# Redesigning a minibinder for an archaeal L7Ae family protein

The target was a ribosomal L7Ae/L30e/S12e/Gadd45 family protein from a Nitrososphaerales archaeon.

Target sequence: MISKKDLEKVLRTIVKTGKVVIGSKEALRSVKGSKIVIYSSSLSEEKISNVVKECKSLEVPLMKFEGTSVDLGRICGRLYPISAMAIKSPGEGDLSLLIV

Starting binder: NNHYSKKKVKETIDEIIEELRKIDPELGEKAKKVFDYLDPEELQGFAELYLNGTPEQRKEYIKVYSKFIEDKAKELQ

Structure prediction before any mutation:
Amino acid sequence: MISKKDLEKVLRTIVKTGKVVIGSKEALRSVKGSKIVIYSSSLSEEKISNVVKECKSLEVPLMKFEGTSVDLGRICGRLYPISAMAIKSPGEGDLSLLIV
Amino acid sequence: NNHYSKKKVKETIDEIIEELRKIDPELGEKAKKVFDYLDPEELQGFAELYLNGTPEQRKEYIKVYSKFIEDKAKELQ
């Protein structure tokens, strides 16, 4: 499994060089065309259950980040919460490190 | 794992808006619109960061929050 340190490097590269949709409303409504959707453990199970079927149907990986929205923001290089994010383009980041 | 009540979160968001308004009244109005748009989980995160911060950290958060608000307000236009 990817280490937290490697995850941080990959996510910061993707956020800096790629194209991402950040925010629970924005990200969870942007599954189509996404390479992967990542959500924090603080996001309610109800909201995630609503999107699981769509992710499965569209073959978009849905990854749970083991941490709060504050933790996910920090690991992405932000001093604000990220409860969910949809990666549209990884830029210079290596998506294969997120999908193990 | 500091889960704050909905009431405490709302009070904290209102306090953050007032701090932003002290910088610029227009920024305060943008913050009202942006925070009203965000989901409760996101508001919880903003409040949690602020409440768990030292006074010095809160000043830094307000600076970062002002930039976030300006960018998000443009996206919502």
């Amino acid at each position: 499994m990817i280490s937290k340190k490697d995850l941080e490097k990959v996510l910061r590269t993707i956020v800096k060089t790629g194209k991402v949709v950040i925010g629970s409303k924005e990200a969870l409504r942007s599954v189509k065309g996404s390479k992967i959707v990542i959500y924090s453990s603080s996001l309610s199970e109800e909201k995630i259950s609503n999107v699981v079927k769509e992710c499965k149907s569209l073959e978009v990986p849905l990854m749970k980040f083991e941490g709060t929205s504050v933790d996910l923001g920090r690991i992405c290089g932000r001093l604000y919460p990220i409860s969910a994010m949809a990666i549209k383009s990884p830029g210079e980041g290596d998506l294969s490190l997120l999908i193990v | 794992n500091n889960h704050y009540s909905k009431k405490k979160v709302k009070e904290t968001i209102d306090e953050i808006i007032e701090e932003l308004r002290k910088i610029d009244p227009e920024l305060g109005e943008k913050a009202k619109k942006v925070f009203d748009y965000l989901d409760p989980e996101e508001l919880q995160g903003f409040a949690e960061l602020y409440l768990n911060g030292t006074p010095e950290q809160r000043k830094e958060y307000i600076k970062v929050y002002s930039k976030f608000i300006e960018d998000k307000a443009k996206e919502l236009q």

All structures and effects described here are a model's predictions, and none was verified by experiment.

## Step 1: E to K at position 42

E42, in the binder's third helix, hydrogen-bonded to target S83 and the backbone of target S24. Reversing its charge gave a much poorer predicted binder, and the starting design remained the current lead. The variant could not be placed reliably on the target. A likely reason is that lysine's side chain cannot accept hydrogen bonds as a carboxylate does.

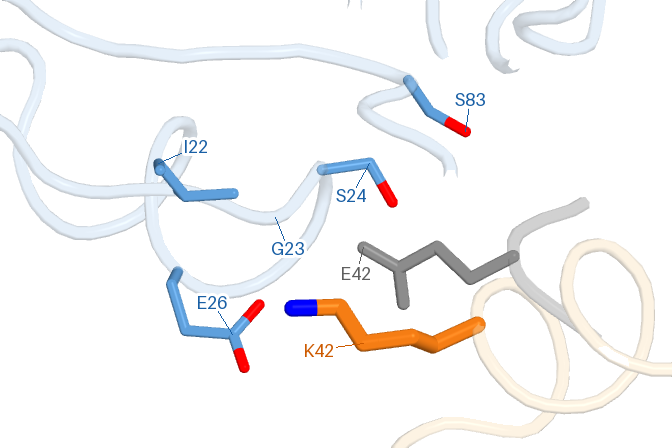
E to K at position 42, with the old side chain in gray, the new one in orange, and target residues including S24 and S83 in blue. Here and below, any dashes link polar atoms that lie close in one sampled model; the discussion ignores those that don't recur across predictions.

## Step 2: D to K at position 39

The binder's loop residue D39 formed salt bridges with target K25 and K47 and a hydrogen bond with target S24. With lysine there, predicted binding was far weaker, and the replacement was dropped. No dependable binding arrangement emerged, plausibly because a positive charge now faced two target lysines.

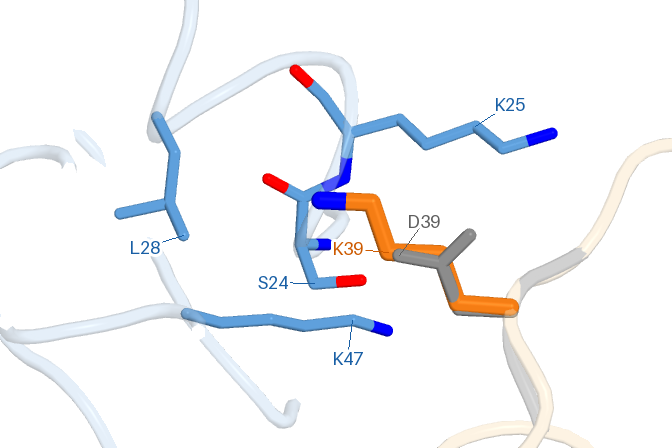
D to K at position 39, overlaid on the earlier pose beside target S24, K25 and K47.

## Step 3: D to G at position 39, P to A at 40, E to Q at 41, V to I at 64

Binder D39 and E41 both formed salt bridges with target K47, which P40 grazed. E41 also rested against target L43, and V64 against target L79. The set was predicted to be strongly deleterious and was discarded. Its contacts were uncertain. Removing two acids near target lysines may have hurt, though no single replacement can be blamed.

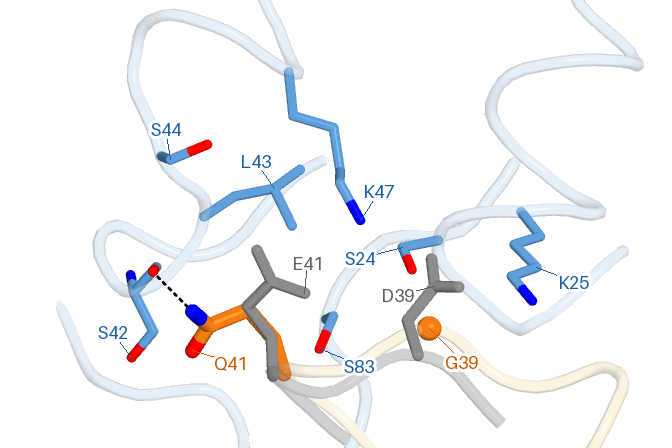
E to Q at position 41 and D to G at 39, with target K25, L43 and K47.

## Step 4: K to D at position 30

K30, in the binder's second helix, had no persistent contact with the target. This charge reversal was predicted to be neutral and was not kept. Aspartate found no partner either, suggesting that charge mattered little at this distance from the interface.

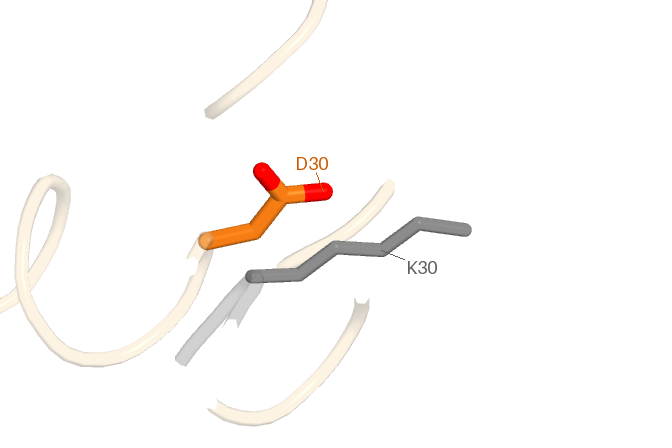
K to D at position 30, with no target residue close enough to show.

## Step 5: E to R at position 41, E to N at 42, F to H at 46, L to I at 49

These replacements ran along the binder's third helix. E41 and E42 engaged the target around K47, S24 and S83, while F46 lay against target Y80 and P81, and L49 against target V70 and Y80. The combination was predicted to destabilize the complex greatly and was rejected. The model found no convincing placement, perhaps because polar and hydrophobic contacts were disturbed together.

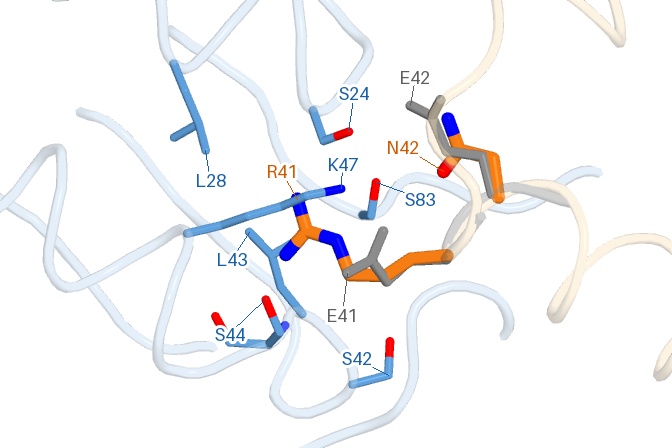
E to N at position 42 and E to R at 41, overlaid on the earlier pose near target S24, K47 and S83.

## Step 6: F to Y at position 68

F68, in the binder's fourth helix, leaned on target Y80. Tyrosine made a better predicted binder, which became the current lead. Its ring still met target Y80, and no new hydrogen bond to the target appeared. The hydroxyl may suit a partly exposed site, but the contacts do not explain the gain.

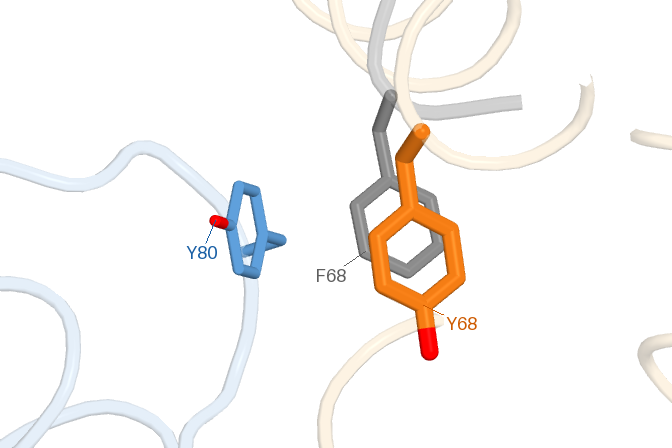
F to Y at position 68, beside target Y80.

## Step 7: Y to E at position 37, G to F at 45, Y to I at 61, Y to F at 68

Binder Y37 lay against target K25 and E26, and Y68 against target Y80. G45 skimmed target S69, V70 and P81, and Y61 brushed target L79. Predicted binding was much weaker, so the current lead stood. The variant's position was unresolved. Besides undoing the previous gain, the set put an acid near target E26 and a bulky ring where there may have been little room.

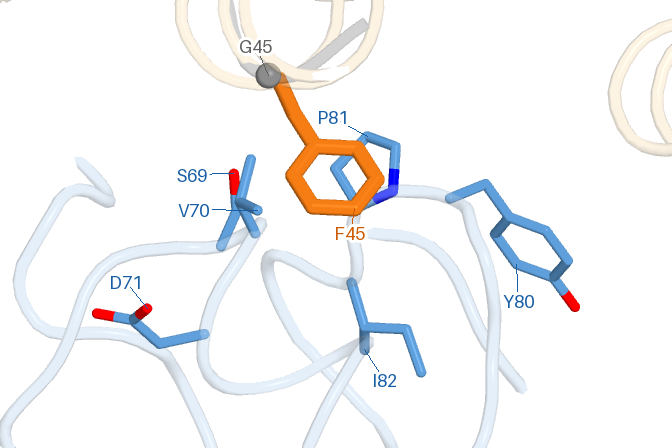
G to F at position 45, overlaid on the earlier pose among target S69, V70 and P81.

## Step 8: E to H at position 42

In the current lead, binder E42 hydrogen-bonded to target S24 and S83. Histidine was predicted to be highly deleterious and was set aside. As with lysine, no reliable complex emerged. Histidine can form hydrogen bonds, so this site probably depends on glutamate's particular charge and reach.

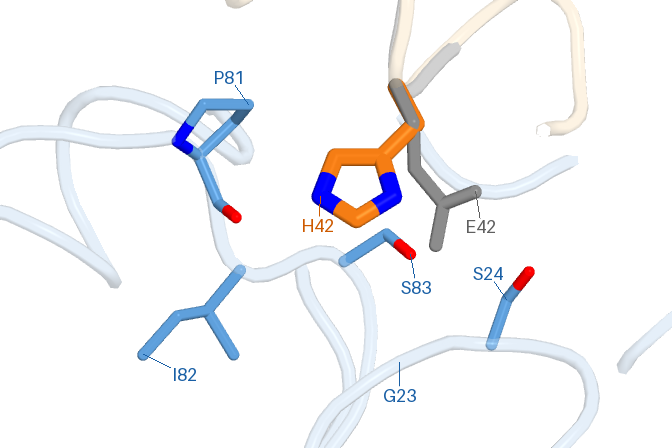
E to H at position 42, overlaid on the earlier pose near target G23, S24 and S83.

## Step 9: Y to I at position 65

Y65, in the binder's fourth helix, made only glancing contact with target L79. Isoleucine left predicted binding about the same and was not adopted. It had no steady contact itself, but binder Y61 now rested on target L79 and hydrogen-bonded to its backbone, possibly compensating.

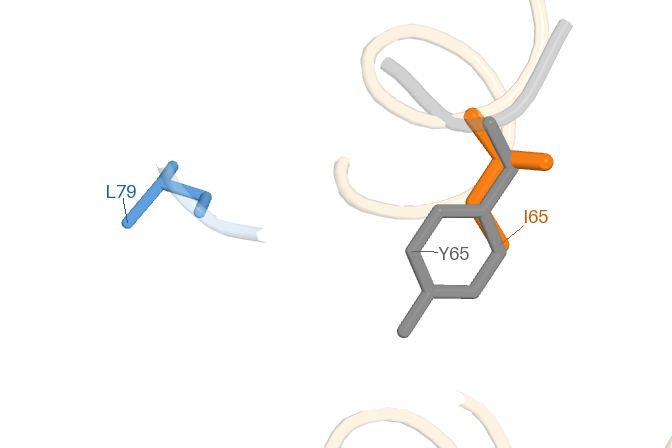
Y to I at position 65, near target L79.

## Step 10: K to D at position 6

K6 sat in the binder's first helix, without a lasting target contact. The replacement was predicted to be neutral, and lysine stayed. Aspartate also remained off the interface. Binder E42 lost its hydrogen bond to target S83, hinting that this particular bond was dispensable.

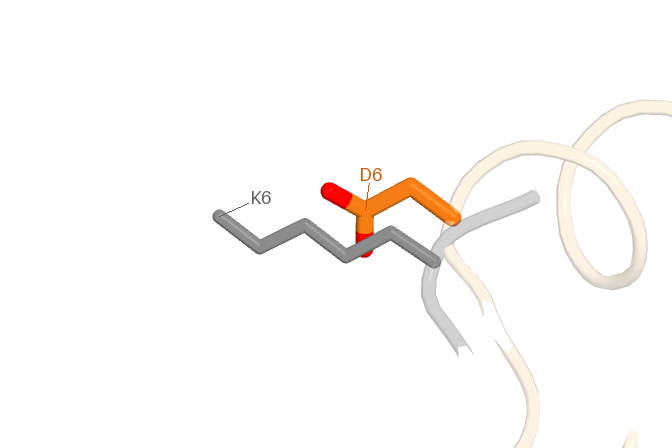
K to D at position 6, with no target residue nearby.

## Step 11: D to S at position 39

Binder D39 still paired with target K25 and K47 and hydrogen-bonded to target S24. Serine gave a poorer predicted binder and was dropped. It only brushed target S24, and binder E41 lost a hydrogen bond to the backbone of target S44. A small polar group apparently could not stand in for a negative charge between two lysines.

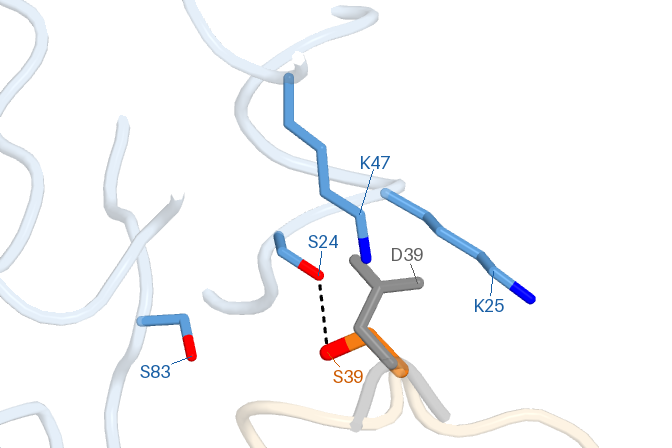
D to S at position 39, with target S24, K25 and K47.

## Step 12: D to N at position 39, E to F at 41, F to Y at 46, E to A at 48

Binder D39 bridged the target's lysines, and E41 contacted target L43 and S44. F46 covered target Y80 and P81, while E48 grazed target V70. Predicted binding became far weaker, and the set was discarded. The new contacts could not be established. Losing the charge at position 39 probably contributed, as with serine, but the other replacements may share the blame.

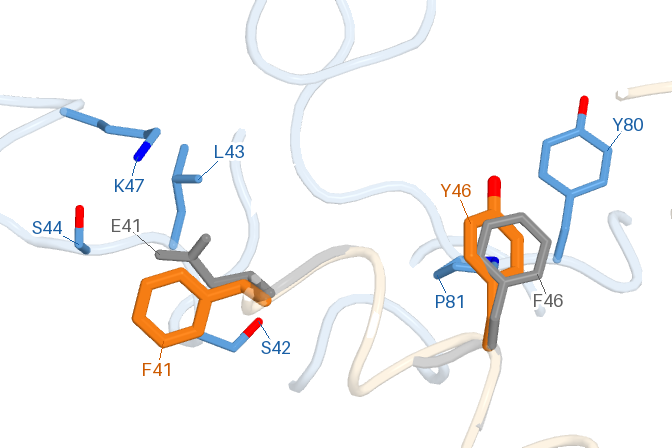
E to F at position 41 and F to Y at 46, overlaid on the earlier pose with target L43, S44, Y80 and P81.

## Step 13: E to I at position 60

E60, in the binder's fourth helix, lightly touched target L79. Isoleucine was predicted to stabilize the complex and joined Y68 in the current lead. The contact remained marginal, so extra packing does not explain the result. A nonpolar side chain may simply be a better neighbor for leucine than a charged one.

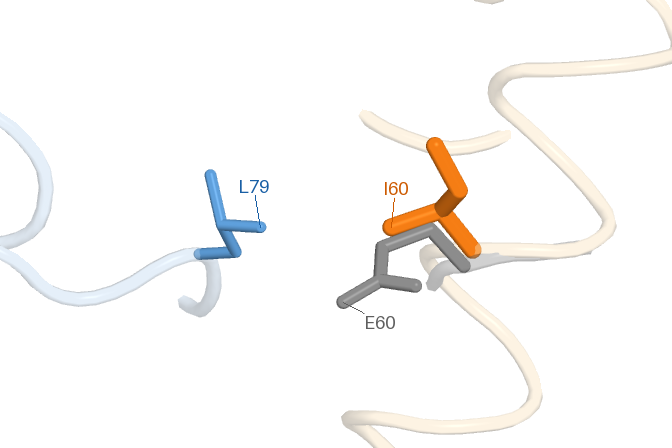
E to I at position 60, near target L79.

## Step 14: N to G at position 52

N52, in the binder's third helix, had no regular partner on the target. Glycine made an equivalent predicted binder and was not retained. It made no steady contact either, and any added flexibility seemed to be tolerated.

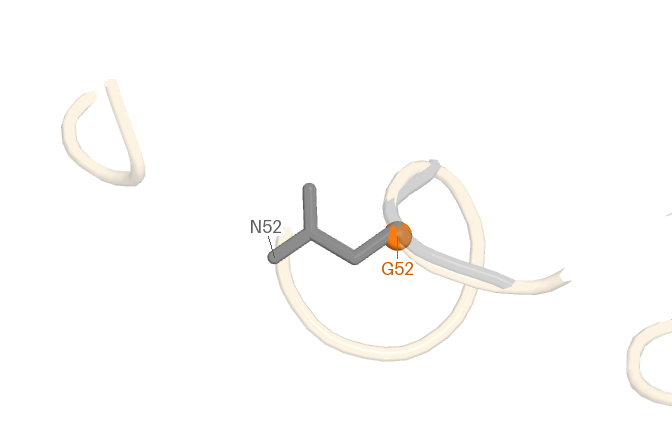
N to G at position 52, with no target residue in range.

## Step 15: Y to W at position 37, D to N at 39, E to Y at 41, E to D at 42

All four binder residues made hydrogen bonds to the target: Y37 to K25, E26 and R29, D39 to S24, E41 to S44, and E42 to S24 and S83. Replacing them was predicted to be severely deleterious, leaving the current lead in place. The variant had no trustworthy placement. Even similar side chains could disrupt such a network, since asparagine lacks aspartate's charge and aspartate lacks glutamate's length.

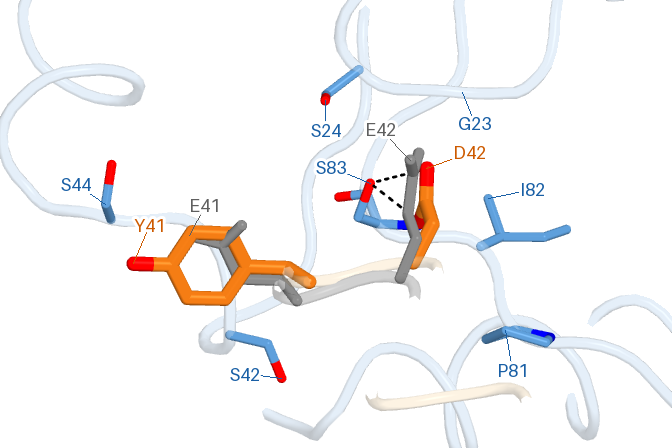
E to D at position 42 and E to Y at 41, with target S24, S44 and S83.

## Step 16: Y to M at position 37, E to D at 41, F to V at 46, K to M at 72

Binder Y37 and K72 both engaged target E26, and K72 also hydrogen-bonded to the backbone of target I22. E41 reached target L43, S44 and K47, and F46 met target Y80 and P81. This was a far poorer predicted binder and was rejected. Its binding geometry was uncertain. Lost polar groups and the smaller side chain at position 46 are both plausible causes.

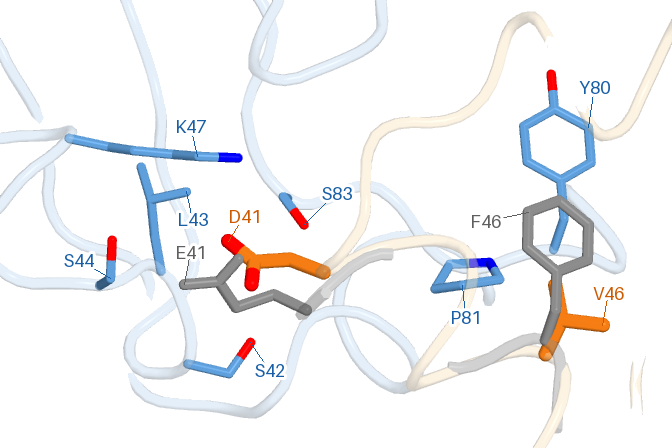
E to D at position 41 and F to V at 46, with target S44, K47, Y80 and P81.

## Step 17: K to E at position 8, Y to W at 50, Y to L at 61, Y to W at 65

Binder K8, Y50 and Y61 had no steady target contacts in the current lead, while Y65 skimmed target L79 and Y80. Predicted binding was much stronger, and all four replacements were carried forward.

Binder W65 now hydrogen-bonded to the backbone of target L79, and L61 lightly touched the same residue. E8 and W50 stayed off the interface. Tryptophan's ring NH can donate to a backbone carbonyl, making W65 an appealing explanation. It was never tested alone, however, and a bond from binder Y61 to that backbone had brought no net gain in step 9.

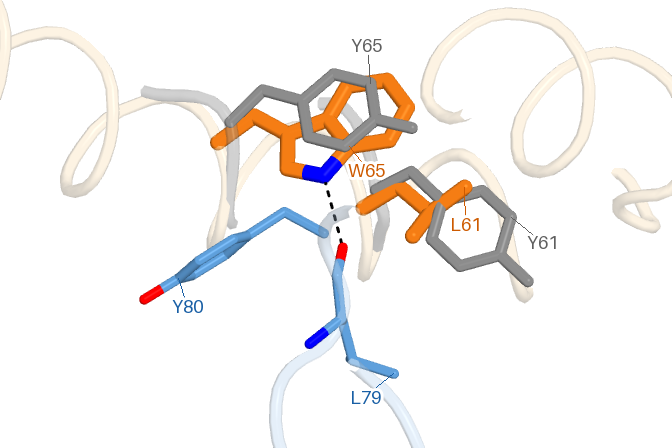
Y to W at position 65 and Y to L at 61, beside target L79 and Y80.

## Step 18: N to Q at position 52

Binder N52 still lacked a target partner. The longer amide was predicted to be neutral, so asparagine stayed. Like glycine, glutamine formed no lasting contact, which probably explains the tolerance.

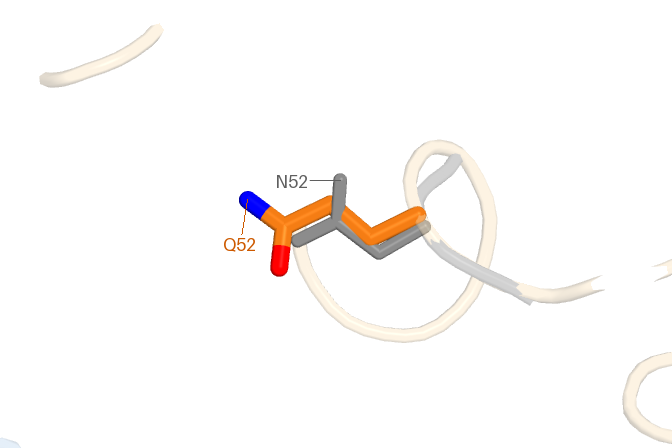
N to Q at position 52, with no target residue near enough to draw.

## Step 19: K to L at position 30

Binder K30 remained outside the interface. With leucine, predicted binding was essentially unchanged, and the current lead was kept. Leucine gained no contact, so positive, negative and nonpolar side chains all appeared acceptable here.

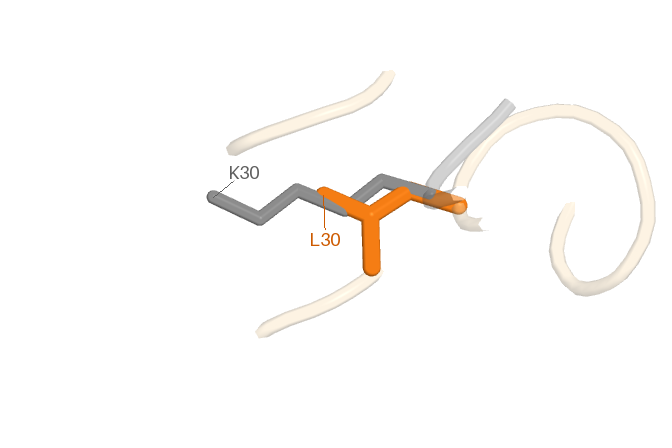
K to L at position 30, with no target residue in view.

## The final design and what the predictions favor

The best design came from step 17 and was a far better predicted binder than the start, with a confidently modelled interface. It carried K to E at position 8, Y to W at 50, E to I at 60, Y to L at 61, Y to W at 65 and F to Y at 68.

Final binder: NNHYSKKEVKETIDEIIEELRKIDPELGEKAKKVFDYLDPEELQGFAELWLNGTPEQRKILIKVWSKYIEDKAKELQ

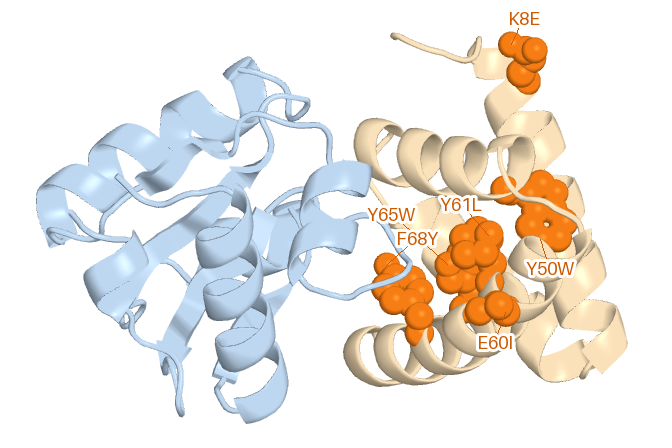
The final complex, with the target in pale blue, the binder in pale orange, and side chains that differ from the start as orange spheres.

The predictions favor an acidic anchor on the binder: aspartate at 39 between target K25 and K47, and glutamate at 42 against target S24 and S83. Around it, binder E41 meets target L43 and S44, and Y37 and K72 engage target E26, although these three were only changed in groups.

The target's hydrophobic patch of V70, L79, Y80 and P81 appears to want aromatic and nonpolar partners, supplied by binder F46, L49 and V64. At its edge, the predictions favor tyrosine at 68, isoleucine at 60 and, as part of a set, tryptophan at 65.

They argue most clearly against removing or reversing the charge at binder positions 39 and 42, and more tentatively against bulk at 45 or a smaller side chain at 46. Replacements at 6, 30 and 52, away from the interface, offered no predicted benefit.